Minibinder mutants against Group-specific protein

Target, Group-specific protein: MSYGYGHPPKKCFEHHNETLSTGVLRRHSATLFLTVEAMNVDPDDTRRVTVEMFDWSSGSPVLLPLIDPSTQTLPPNRYVTFRSAALPPALFAYEVRIIRPKDRDVVTNVFGLSAIVFNPQEGNNVLQHDLAKLDFK

Starting minibinder, 88 residues: SRRLRSREEALELLREAVASGSDEDIEAFLRSLEASPDIMEESARRAEEEVLAGGEGDHEAWLLLSAISYLLGPSPASAIRYIKSYGQ

The site on the target combined strand residues Leu32, Phe33 and Arg83 with loops carrying Ala30, Leu66, Asp68, Ser84 to Pro88, Ala115 and Ile116. It was largely nonpolar, with a few charges and exposed backbone groups, and the binder faced it with helices 3, 4 and 5. All structures and binding effects described here were computed, not measured. Each mutant was made from the best design so far, called the parent sequence, and compared with it.

The first mutant, p.Glu48Gln + p.Tyr70Ser, showed a decline in predicted affinity. Binder Glu48 and Tyr70 had hydrogen-bonded to the target backbone at Ile116 and Leu66, respectively. The mutant could not be placed reliably, and neither edit could be blamed alone. Both were dropped.

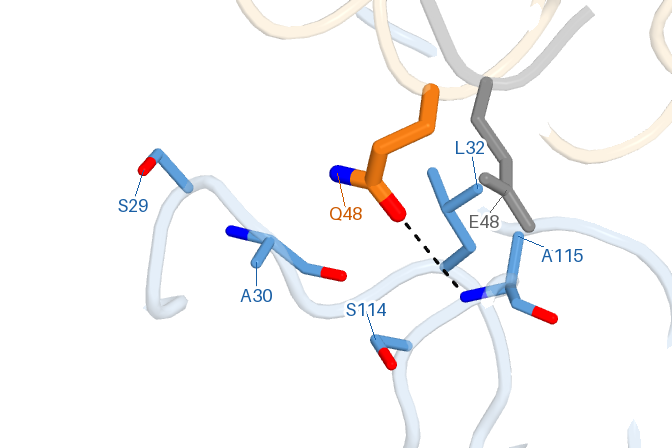
Binder edit p.Glu48Gln, with the old binder laid onto the new pose, the old side chain gray, the new one orange and target residues including Leu32 and Ala115 blue. These views use one predicted model apiece and draw its polar contacts as dashes; some don't hold up in repeat predictions, and the text doesn't count them.

Against the parent sequence, p.Gly73Phe likely lost on modelled binding and was set aside. Binder Gly73, in helix 4, had only grazed target Thr81 and Arg83. No dependable pose emerged with the ring added, so the contacts gave no explanation.

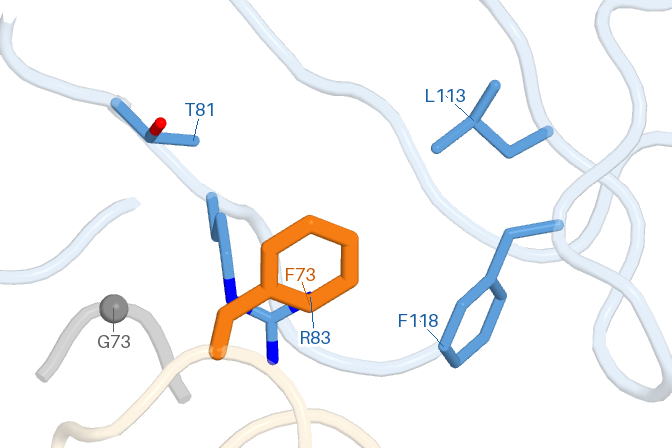
Binder edit p.Gly73Phe with target Thr81, Arg83, Leu113 and Phe118.

As I read the prediction, p.Ser66Arg was a loss for binding. Binder Ser66, in helix 4, had rested against target Ala85 and hydrogen-bonded to the backbone of target Ala86. The mutant's placement was uncertain, perhaps because arginine was too long for so close an approach. Serine stayed.

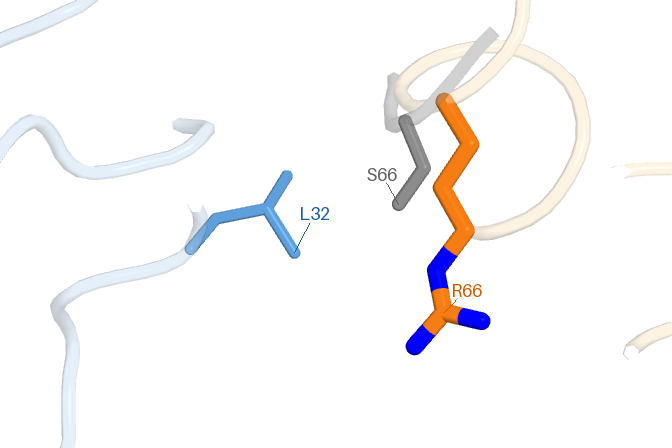
Binder edit p.Ser66Arg with target Leu32, the old binder laid onto the new pose.

With p.Leu65Phe, the binder was predicted to grip the target worse. Binder Leu65, in helix 4, had lain against target Phe33. Two aromatic rings can pair well, but no trustworthy complex formed, suggesting that this spot was sensitive to shape. Leucine was retained.

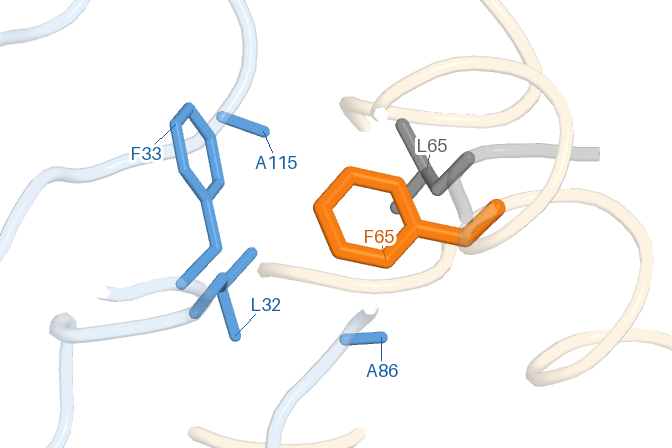
Binder edit p.Leu65Phe with target Leu32, Phe33, Ala86 and Ala115.

With p.Pro74Asn in place, predicted binding rose sharply. Neither residue at binder position 74 made a steady target contact in this comparison, so the contacts did not explain the gain. Proline restricts the backbone and lacks an amide hydrogen, and replacing it may have relaxed the end of helix 4. This mutant became the parent sequence.

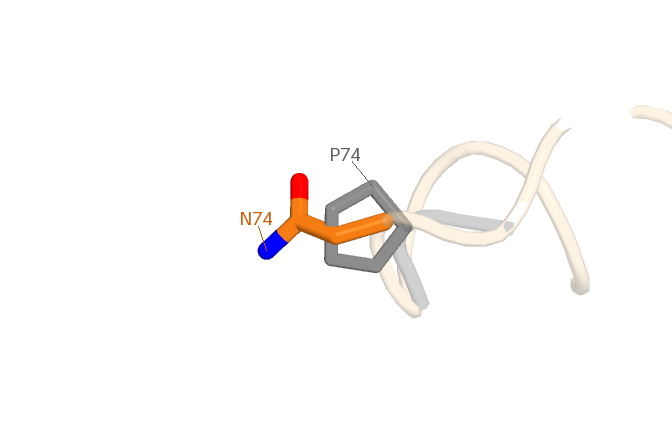
Binder edit p.Pro74Asn, with no target residue near enough to be drawn.

The p.Leu65Met + p.Tyr70Ser mutant was computed to perform far worse against the target than the parent sequence. Binder Leu65 had met target Phe33, while binder Tyr70 had covered target Asp68, Ser84 and Ala85 and hydrogen-bonded to the target backbone at Leu66 and Ala85. No reliable pose remained. Losing the ring was a plausible cause, but the more flexible methionine could also have contributed. Neither edit was kept.

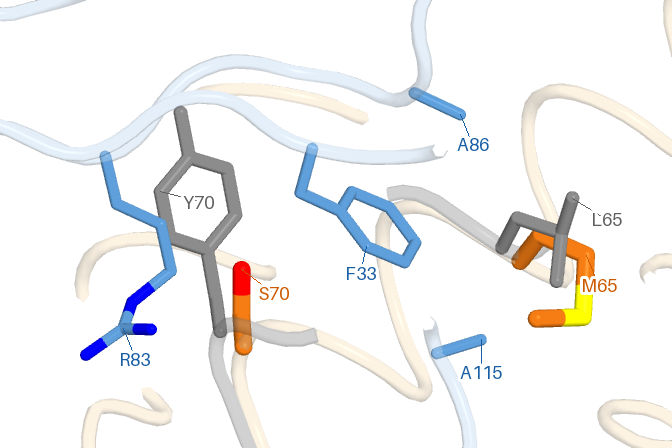
Binder edits p.Leu65Met + p.Tyr70Ser with target Phe33, Arg83, Ala86 and Ala115, the old binder laid onto the new pose.

For p.Tyr70Leu, predicted affinity declined from the parent sequence. Leucine still touched target Ala85 but lost tyrosine's backbone hydrogen bonds and its reach to target Asp68 and Ser84. Binder Trp62 also let go of target Leu87, and binder Leu72 of target Arg83. Nonpolar bulk apparently could not replace a long ring tipped with a hydroxyl, and tyrosine stayed.

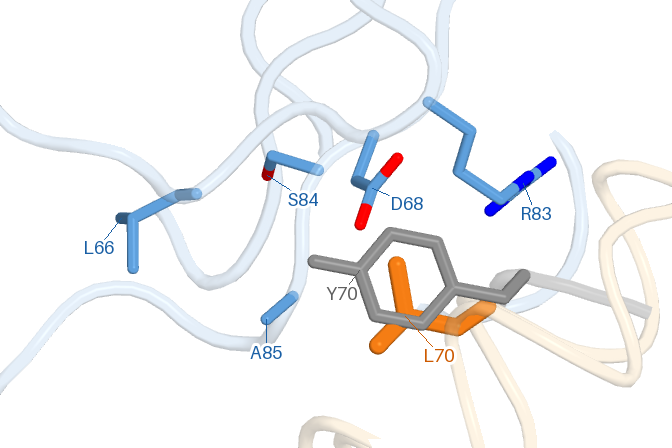
Binder edit p.Tyr70Leu with target Leu66, Asp68, Ser84 and Ala85.

Against the parent sequence, p.Ser69Thr likely lost heavily on computed binding and was discarded. Binder Ser69, in helix 4, had sat against target Phe33 and hydrogen-bonded to target Arg83 and the backbone of target Ser84. Threonine kept the hydroxyl, yet the binder found no convincing position. I inferred that there was little room for the extra methyl group.

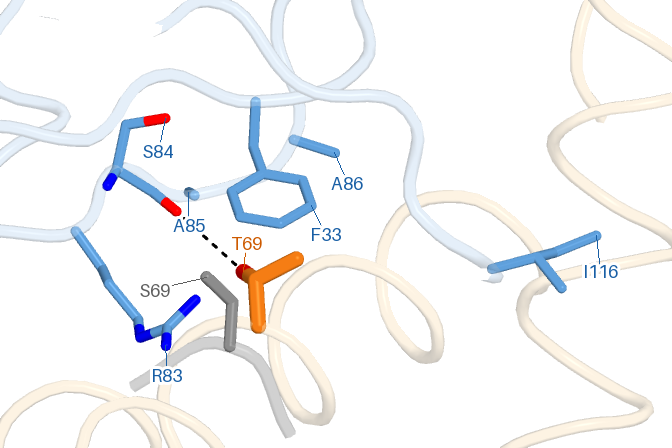
Binder edit p.Ser69Thr with target Phe33, Arg83, Ser84 and Ile116.

The way I saw it, p.Leu72Val was a non-event for predicted binding. Binder Leu72, in helix 4, had touched target Arg83 and Ile116, and the shorter valine reached only the arginine. Binder Leu65 gained contact with target Ala86, while binder Tyr70 lost its hydrogen bond to the backbone of target Ala85. These shifts may have balanced out. The parent sequence was unchanged.

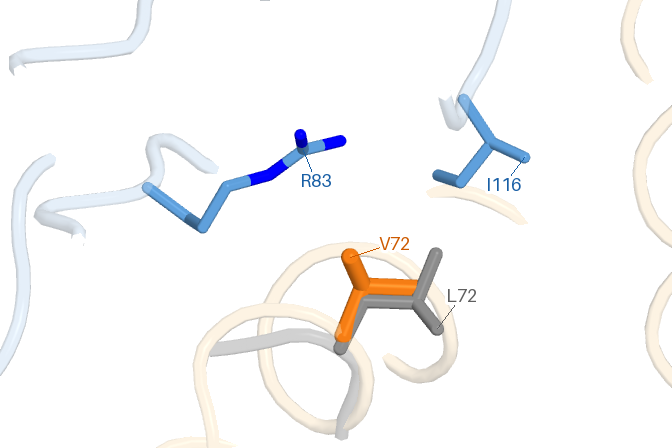
Binder edit p.Leu72Val with target Arg83 and Ile116.

With p.Tyr82Phe + p.Ser85Arg, the binder was expected to grip the target better. In helix 5, binder Phe82 kept tyrosine's contact with target Ala85, and binder Arg85 reached target Pro65, where serine had made no lasting contact. Binder Trp62 gained a hydrogen bond to the backbone of target Ala86, a residue that binder Leu65 now also touched. In exchange, binder Trp62 left target Leu87 and Pro89, and binder Ser69 lost its hydrogen bond to target Arg83. Arginine's long stem may have extended the interface, but the two edits were never tested apart. Both entered the parent sequence.

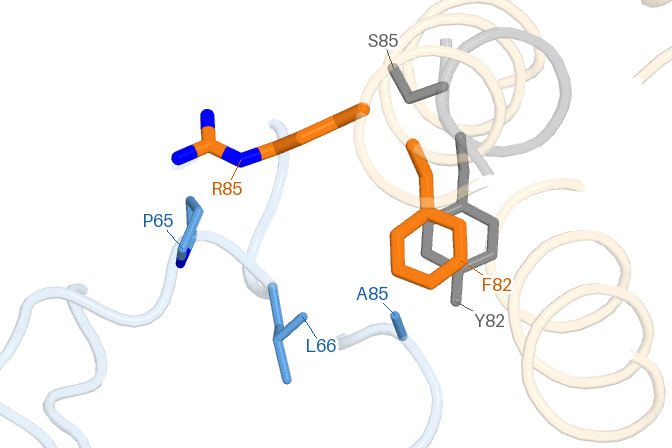
Binder edits p.Tyr82Phe + p.Ser85Arg with target Pro65, Leu66 and Ala85.

With p.Val51Lys in place, modelled binding fell steeply. Binder Val51, in helix 3, had leaned on target Leu32, and the mutant had no well-defined pose. A long, charged side chain probably suited this nonpolar patch poorly. Valine was retained.

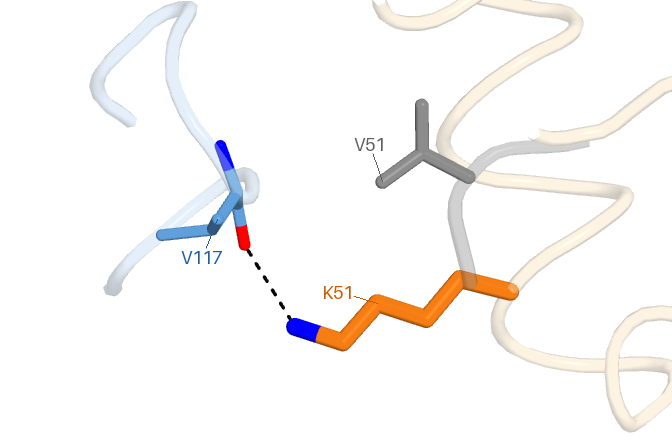
Binder edit p.Val51Lys with target Val117, the old binder laid onto the new pose.

Made on the current parent sequence, the p.Gly73Phe mutant was predicted to perform better against the target. Where glycine had only brushed target Arg83, the ring lay against both Arg83 and Ile116 of the target. Binder Asp58 gained contact with target Pro89, and binder Trp62 recovered target Leu87 and Pro89. Binder Ser69 lost its hydrogen bond to target Ser84, and target Asp68 lost its packing with binder Tyr70 and its side-chain hydrogen bond with binder Ser78. Since this edit had hurt the starting design, its value depended on the surrounding sequence. Removal of the neighbouring binder Pro74 may have let the ring settle, although helix 5 had changed too. The edit was carried forward.

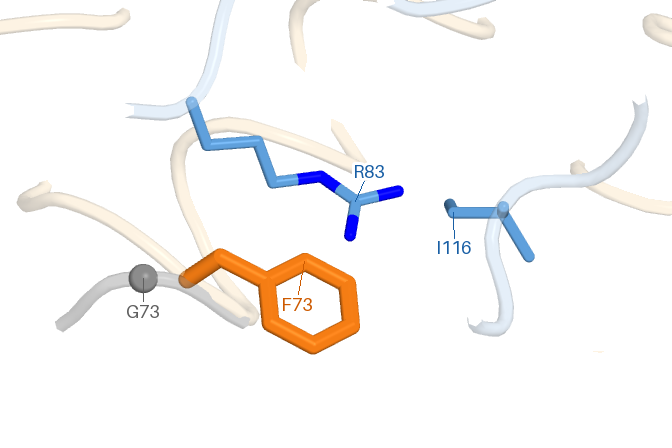
Binder edit p.Gly73Phe with target Arg83 and Ile116.

For p.Glu48Asp + p.Asp58Asn, computed affinity declined from the parent sequence. Binder Glu48 had spanned target Leu32, Ala115 and Ile116 and hydrogen-bonded to the backbone of the last, whereas aspartate only skimmed target Ala30 and Leu32. Binder Asn58 preserved the contact with target Pro89. The contacts suggested lost reach at position 48, though neither edit was isolated. Both were dropped.

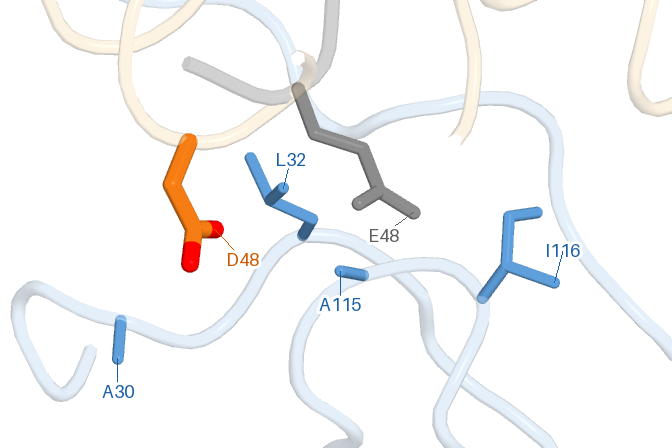
Binder edit p.Glu48Asp with target Ala30, Leu32, Ala115 and Ile116.

Against the parent sequence, p.Ala44Leu + p.Arg81Lys likely lost on predicted binding. Binder Ala44 had scarcely reached target Ile116, and leucine now met target Phe33. Binder Lys81 kept the salt bridge to target Asp68. Hydrogen bonds returned from binder Ser69 and Ser78 to target Ser84 and Asp68, respectively, but binder Glu48 lost its packing with target Leu32 and Ala115 and its bond to the target Ile116 backbone. The larger leucine may have displaced helix 3, though a cost from lysine could not be excluded. Neither edit was kept.

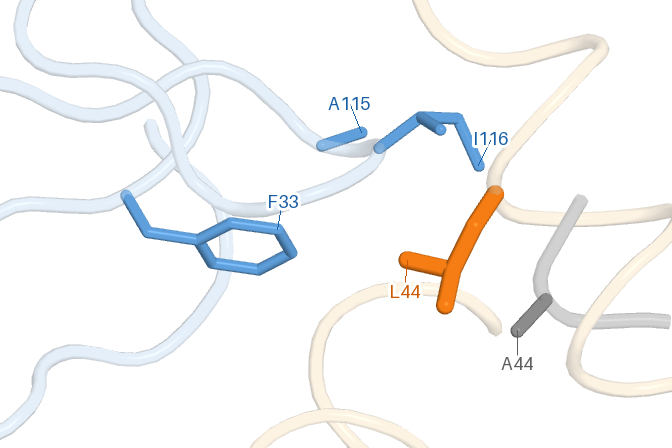
Binder edit p.Ala44Leu with target Phe33, Ala115 and Ile116.

I read p.Glu48Leu as a large loss for modelled binding. Leucine held only target Ala115 and could not make glutamate's hydrogen bond to the target Ile116 backbone. Binder Val51 and Leu52 both came away from target Leu32, and the latter also from target Ala30. Glutamate therefore seemed to hold this stretch of helix 3 in position, and it stayed.

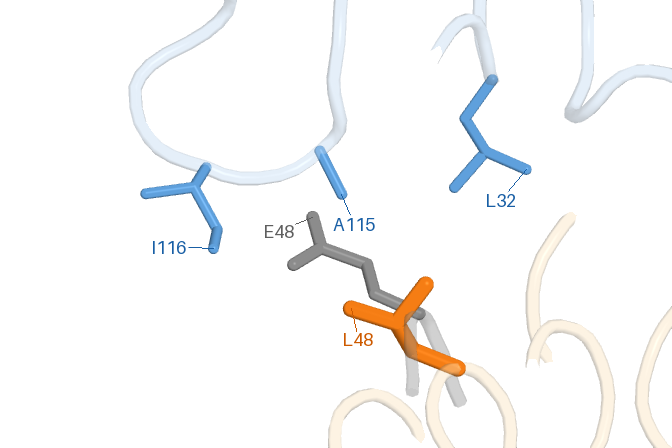
Binder edit p.Glu48Leu with target Leu32, Ala115 and Ile116.

With p.Tyr70Ala, the binder was predicted to grip the target worse. Alanine made no persistent contact, giving up the hydrogen bond to the target Leu66 backbone and the packing against target Ala85. Binder Tyr86 also lost target Pro65. As with leucine here, the replacement probably lacked both the reach and the hydroxyl, and it was not kept.

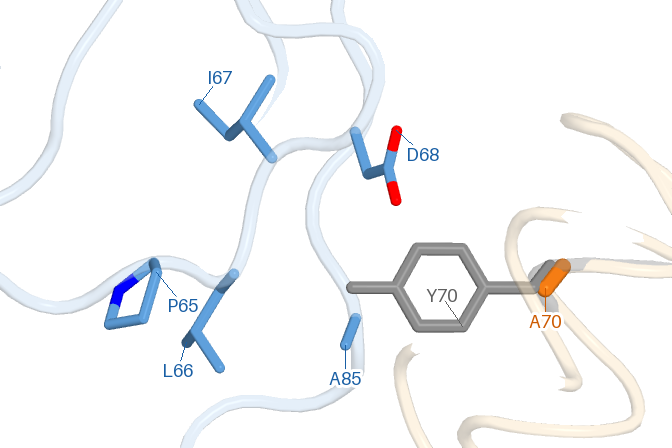
Binder edit p.Tyr70Ala with target Pro65, Leu66, Asp68 and Ala85.

The best design overall carried p.Gly73Phe + p.Pro74Asn + p.Tyr82Phe + p.Ser85Arg. It was predicted to bind far better than the start, and its interface was modelled with confidence.

Final sequence: SRRLRSREEALELLREAVASGSDEDIEAFLRSLEASPDIMEESARRAEEEVLAGGEGDHEAWLLLSAISYLLFNSPASAIRFIKRYGQ

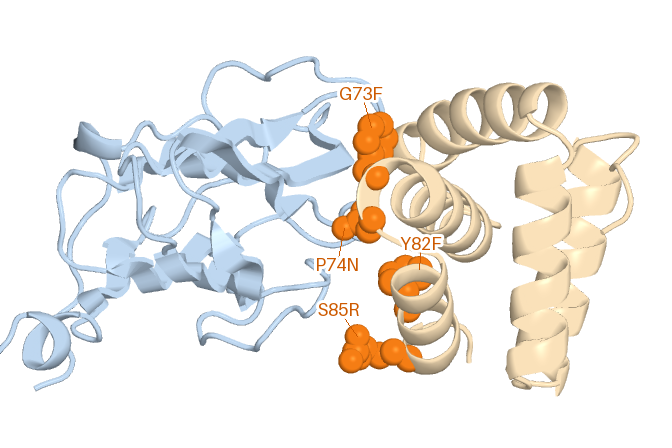
The whole final complex, with the target pale blue, the binder pale orange and the side chains that differ from the start as orange spheres.

The predictions favored a binder that covered the target's nonpolar patches while hydrogen-bonding to its exposed loop backbone. On binder helix 3, that meant Glu48, long and polar enough to bond to the target Ile116 backbone, with nonpolar Val51 and Leu52 over target Leu32. On binder helix 4, it meant Trp62 along target Ala86 to Pro89, Leu65 against target Phe33, small serines at 66 and 69, and Tyr70 reaching the target Leu66 backbone. Binder position 72 accepted leucine or valine. Asparagine was much preferred to proline at binder position 74, and in the final model it hydrogen-bonded to the target backbone at Asp68 and Arg83. Binder Phe73 helped only in the sequence already carrying the other retained edits. On binder helix 5, the favored set was Ser78 and Arg81 at target Asp68, Phe82 on target Ala85, and Arg85 and Tyr86 at target Pro65.

The predictions argued against larger side chains at binder positions 66 and 69, phenylalanine at 65, lysine at 51 and smaller residues at 70. Every mutant that replaced binder Glu48 also fared worse, as did the pairing of leucine at 44 with lysine at 81.